Engineer: The binder covers a patch of strands, loops and helices on the bacterial signal transduction protein TRAP.

Target: MKIYDEYRSYVIEELDDCLTIQKNNDTAYYDVLEAINDLSNDSLCVLNHLYINEGQEETFEQKFLRRNKHLKNVDGFKALRFLRPRTAGRHYIIITLWENRQAFYHWQNSAEYKHTHKHRGTSKGADVKIINRELSYNIRIELADMV

Starting minibinder: MKTRREFHRALFELFDKIREYLKELRSKGLSKFEAFKIILGKFFPEYKKLWEEVYGPDDPEAYEEFQDDLKEWLHDQ

Predicted structure:
Amino acid sequence: MKIYDEYRSYVIEELDDCLTIQKNNDTAYYDVLEAINDLSNDSLCVLNHLYINEGQEETFEQKFLRRNKHLKNVDGFKALRFLRPRTAGRHYIIITLWENRQAFYHWQNSAEYKHTHKHRGTSKGADVKIINRELSYNIRIELADMV
Amino acid sequence: MKTRREFHRALFELFDKIREYLKELRSKGLSKFEAFKIILGKFFPEYKKLWEEVYGPDDPEAYEEFQDDLKEWLHDQ
């Protein structure tokens, strides 16, 4: 399946347990560690690039795989792919598809509020140990007019 | 739609300006991390104006999206 914005072209192809993402002239290969529902081109595509610190890969994978699966019941959620890089990069990618931008931001704002209140008065050391937030970024691609 | 096409074309032009400014900052010895902070502050007003032409005024998400777009772009530089 091809997921693209006219001016930020991502070509995503999935075969078996492998997913490739092509940006410009570069192709990155990923292991699909988790998949929820089918991918589609009629949605907001969010690609959350999480930079995982050296030596924290397994810890991060187990933490994510064992998470509460509440997301699949959220209004406007459509699909998920959890991706481990096969190439030299350190960014894991969580792809989520949403009905629209409003659905995504409503969920994100709710999750950030819950996370902040859950960690109030506690150390954030575990997340900082695993994920380098300064090198992480979350890309949003509105899929429009793909015929 | 013209609005999305115009926005993306304007973004390419904005990032051309940012590329030239990054060259200046790097020539002065700043790291990508140091340059990121300066570029974010200097160019967000222009990004916000472009964003609001498409998504409307006073959208709190504009800053977060510029941060993420800039981080991705800078990572590729």

How do they meet?

Analyst: The binder's third helix sets acidic side chains against target R8, K23, R101 and R140, while its first helix lies against target Y7. Every structure and outcome here is computed, not measured.

Engineer: What does R4E+E64N+E72R do?

Analyst: It ranks far worse than the start, with no reliable pose. Binder R4 originally hydrogen-bonds to the backbone of target E142, E64 pairs with target R140, and E72 with target R8 and K23. Arginine facing those last positive charges probably repels them, though any of the substitutions could contribute.

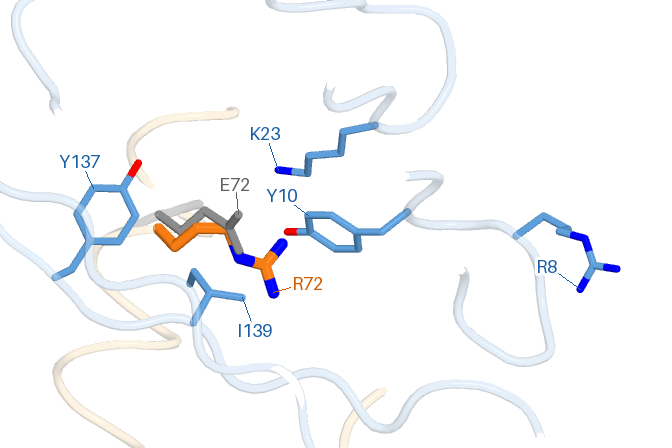
Binder E72R near target R8, Y10 and K23, with the old side chain gray, the new one orange and target residues blue. Only one of the repeated predictions is pictured each time, with dashes for its possible hydrogen bonds; a bond that most other predictions lack is treated as absent in the text.

Engineer: And F12Y?

Analyst: It is predicted to be deleterious. Tyrosine keeps phenylalanine's packing against target Y7 and adds a hydrogen bond to its backbone, so the contacts don't explain the decline.

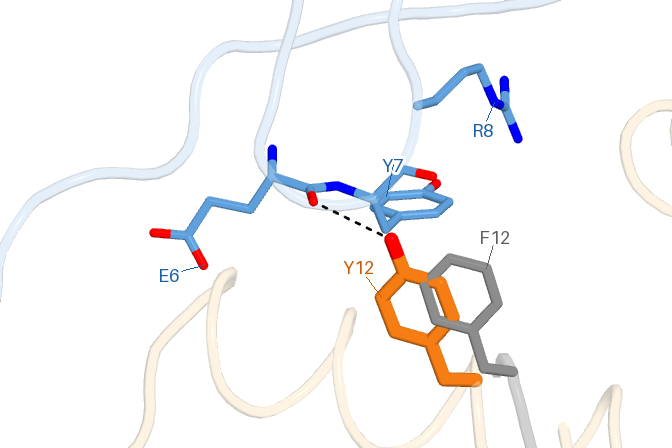
Binder F12Y beside target E6, Y7 and R8.

Engineer: How does R5K+I38A+W51Y fare?

Analyst: It ranks better and becomes the best design so far. In the second helix, W51 only grazes target R101, whereas tyrosine hydrogen-bonds to it. K5 newly brushes target E6, position 38 stays off the interface, and binder E64 loses its bond to target Q108. The tyrosine may help, but its effect isn't isolated.

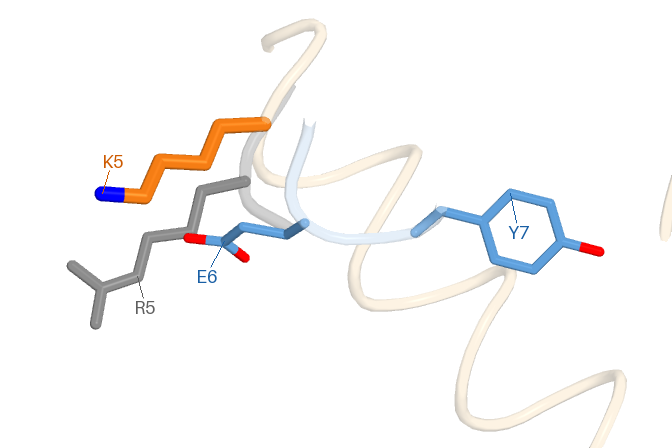
Binder R5K near target E6 and Y7.

Engineer: What about R9P?

Analyst: Predicted affinity is higher, so it is carried forward. Neither residue makes steady target contact here, leaving the gain unexplained. Proline restricts the backbone and might reshape the first helix.

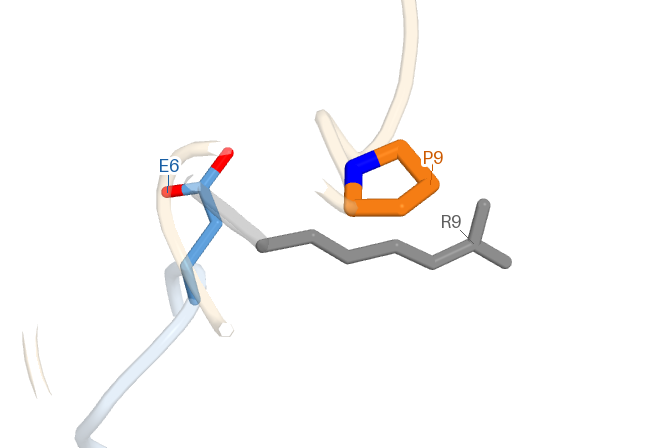
Binder R9P near target E6.

Engineer: What happens with R4H+Y55W+E72I?

Analyst: This variant is far inferior by the score and has no dependable pose. It replaces R4 and Y55, which both hydrogen-bond to target E142. Isoleucine also cannot reproduce E72's salt bridges or its hydrogen bond to target Y10. Any of these losses could matter.

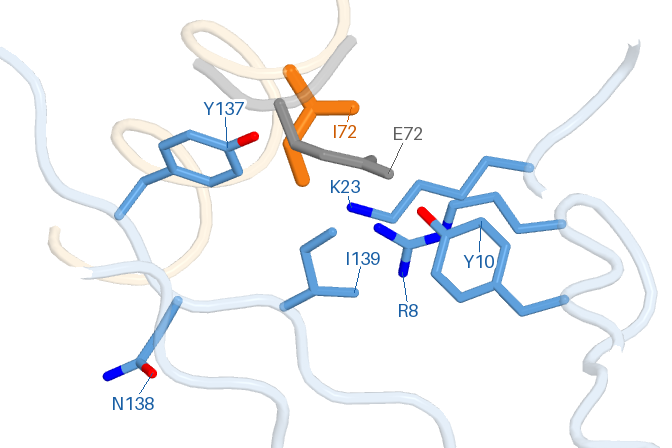
Binder E72I among target R8, Y10, K23, Y137 and I139.

Engineer: And E61I?

Analyst: It is predicted to be neutral and isn't kept. Both side chains pack against target Y105, suggesting that this third-helix contact needs no charge. Binder D59 loses a salt bridge to target R101.

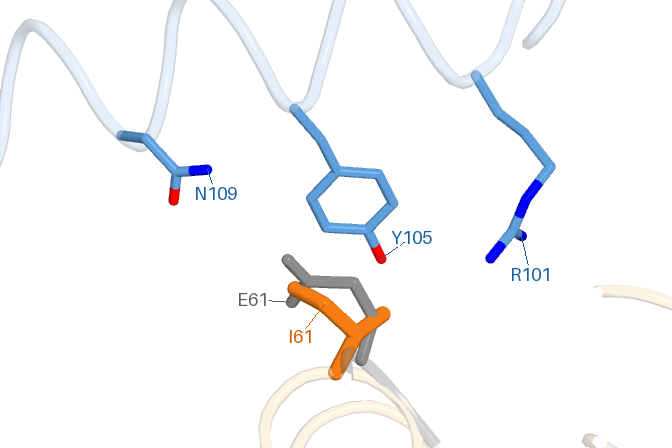
Binder E61I near target R101, Y105 and N109.

Engineer: What does F33S do?

Analyst: A weaker binder is expected. The second-helix phenylalanine skims target E134 and serine has no steady contact, while binder H75 gains packing against target Y137. Such small changes explain little; the ring may support the binder's own fold.

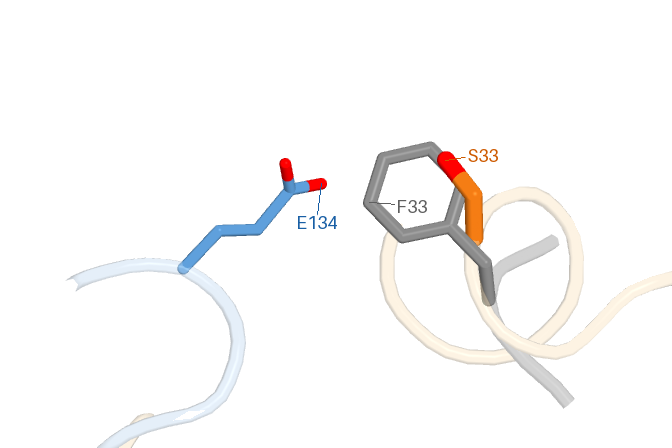
Binder F33S near target E134.

Engineer: How about T3S+F12E+E61I?

Analyst: It is superior by the score and becomes the best design so far. Positions 3 and 12 lose their target contacts, and I61 packs against target Y105. Binder K5, H8 and E64 gain hydrogen bonds to target Y7, S9 and Q108, respectively, while D59 and D69 lose salt bridges. Since E61I alone is neutral, the gain probably involves the other substitutions, perhaps by resettling the first helix.

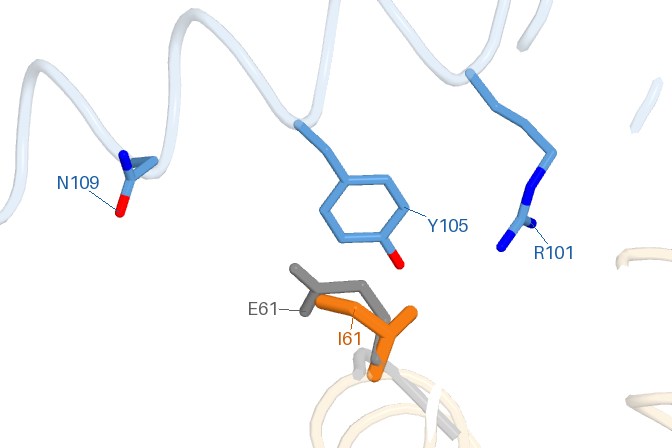
Binder E61I with target R101, Y105 and N109.

Engineer: What comes of D68V?

Analyst: It ranks far worse, and no credible pose emerges. In the third helix, D68 packs against target Y137 and N138, hydrogen-bonds to the N138 backbone and pairs with R140. Valine can make neither polar interaction, which suggests that the aspartate is an anchor.

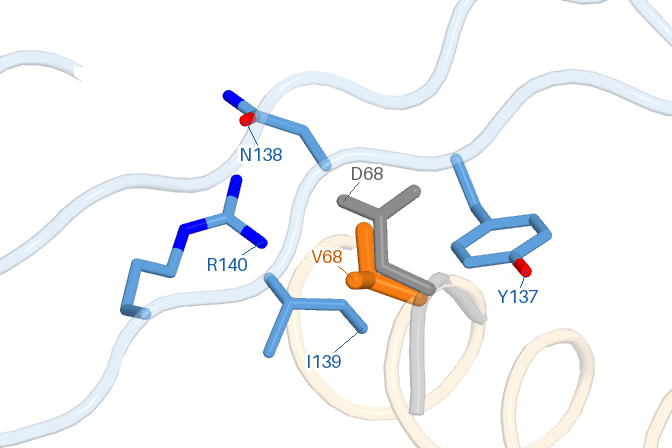
Binder D68V, laid onto the earlier design's pose, beside target Y137, N138, I139 and R140.

Engineer: And E6Y+Y55R+D68H?

Analyst: Predicted affinity is much lower. The pose shifts, and binder Y6 packs against target Y7, which the glutamate only grazes. R55 pairs with target E142 but brings positive charge near target R101. H68 keeps the backbone bond to target N138 yet lacks the R140 salt bridge, again hinting that the acid matters, though blame can't be apportioned.

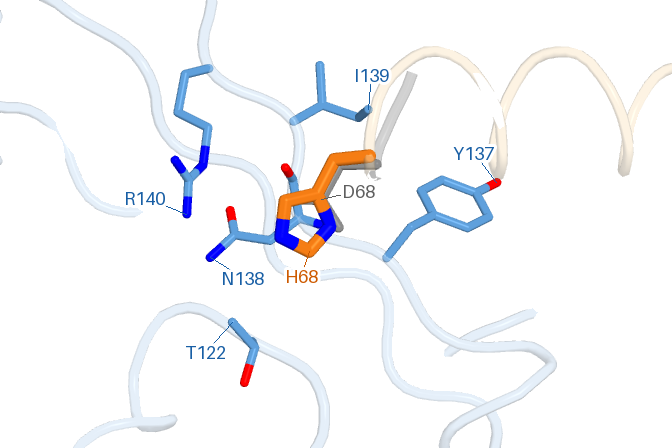
Binder D68H near target Y137, N138 and R140.

Engineer: What about E64Q+E65A+D69S?

Analyst: Together they are predicted to be strongly deleterious. E64 gives up its bonds to target Q108 and R140, and E65 its bonds to target R101 and Y105. The pose moves, and S69 hydrogen-bonds to target R8. Removing acids from this positively charged surface is a likely cause.

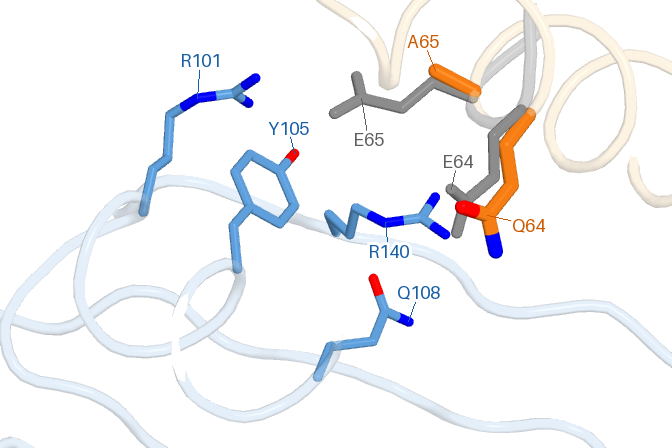
Binder E64Q and E65A facing target R101, Y105, Q108 and R140.

Engineer: How does D76N do?

Analyst: It ranks worse. Aspartate at the end of the third helix forms a salt bridge with target K23, while asparagine makes no lasting contact. Their shapes are similar, so charge appears to be what counts.

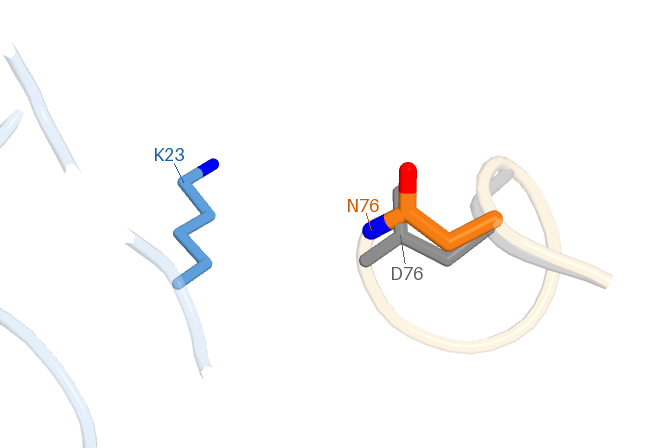
Binder D76N near target K23.

Engineer: And H8L+F33Y+E65M?

Analyst: This is expected to be a much weaker binder. Leucine keeps H8's packing against target Y7 but cannot hydrogen-bond to target S9. Methionine loses E65's bonds to target R101 and Y105. Y33 gains packing against target E134, which apparently doesn't compensate for the missing polar contacts.

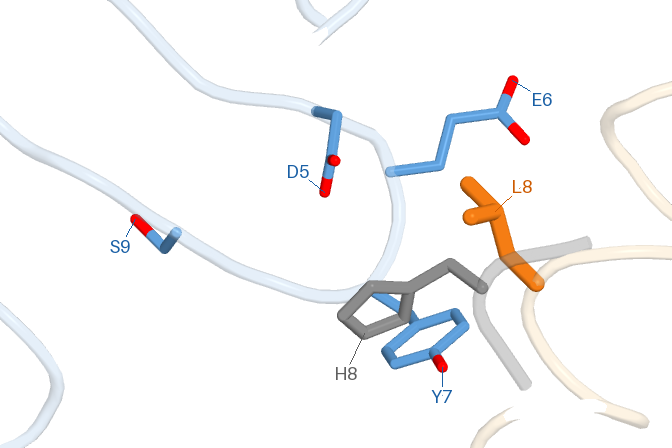
Binder H8L beside target E6, Y7 and S9.

Engineer: What does P9V+Y51N+E64G give?

Analyst: A far inferior variant by the score. P9 by now packs against target Y7, and valine doesn't. The shorter N51 loses the hydrogen bond to target R101. Glycine drops E64's bonds to target Q108 and R140 and may also loosen the helix. Their separate effects are unknown.

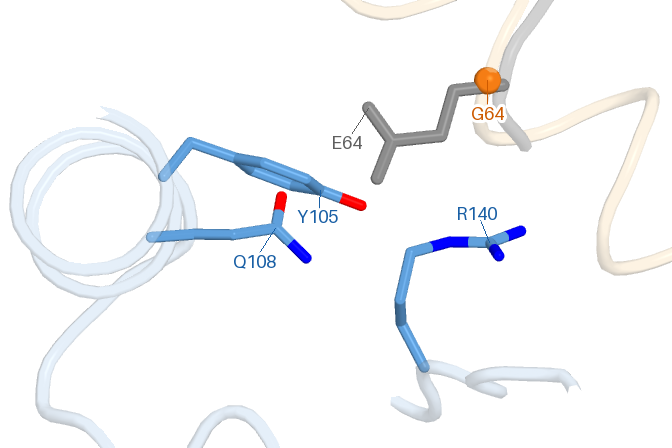
Binder E64G near target Y105, Q108 and R140.

Engineer: How about K5E+H8S+Y55Q?

Analyst: Predicted affinity falls sharply. Reversing K5's charge removes its salt bridge to target E6, and its backbone bond to target Y7 goes too. S8 packs against target E6 in place of histidine's contacts with Y7 and S9. Q55 loses the bond to target E142 and only brushes R101. These losses plausibly add up.

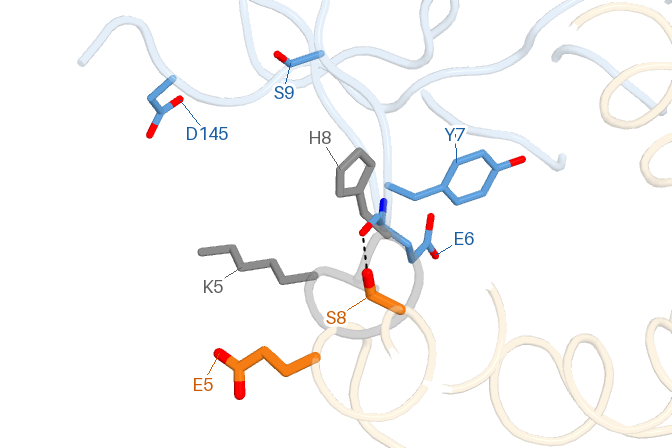
Binder H8S and K5E near target E6, Y7 and S9.

Engineer: And H75N?

Analyst: It ranks far worse, with no trustworthy pose. Binder H75, late in the third helix, packs against target H91. The smaller asparagine may not replace that ring, although this contact alone hardly explains so large a drop.

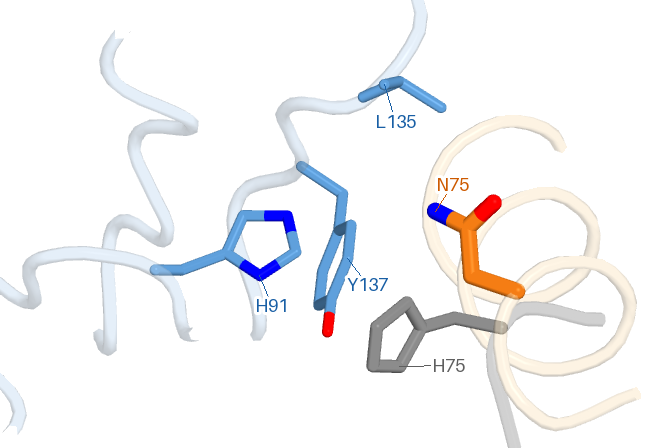
Binder H75N, laid onto the earlier design's pose, near target H91, L135 and Y137.

Engineer: Which design is best overall?

Analyst: The one carrying T3S+R5K+R9P+F12E+I38A+W51Y+E61I. It ranks far better than the start, with a confidently predicted interface.

Final sequence: MKSRKEFHPALEELFDKIREYLKELRSKGLSKFEAFKAILGKFFPEYKKLYEEVYGPDDPIAYEEFQDDLKEWLHDQ

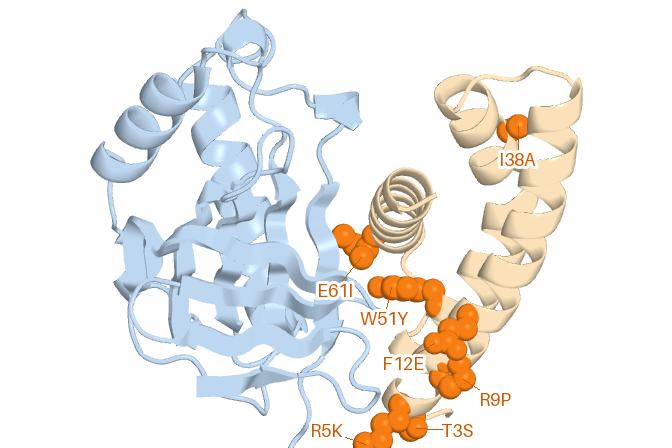
The final complex, with the target pale blue, the binder pale orange and side chains that differ from the start as orange spheres.

Engineer: What does this target want from a binder?

Analyst: The predictions favor an acidic third helix. The clearest cases are binder D68 against target N138 and R140, and D76 against target K23, with the H75 ring on target H91. Combined substitutions also point to keeping binder E64, E65 and E72, facing target R140, R101 and K23, respectively.

Similarly indirect evidence favors binder Y51 and Y55 at target R101 and E142, positive R4 and K5 at target E142 and E6, and H8 at target Y7 and S9. Proline is favored at binder position 9, while position 61 accepts glutamate or isoleucine.

The predictions argue against neutralizing or reversing the interface acids, and against serine at binder position 33, tyrosine at 12 or asparagine at 75.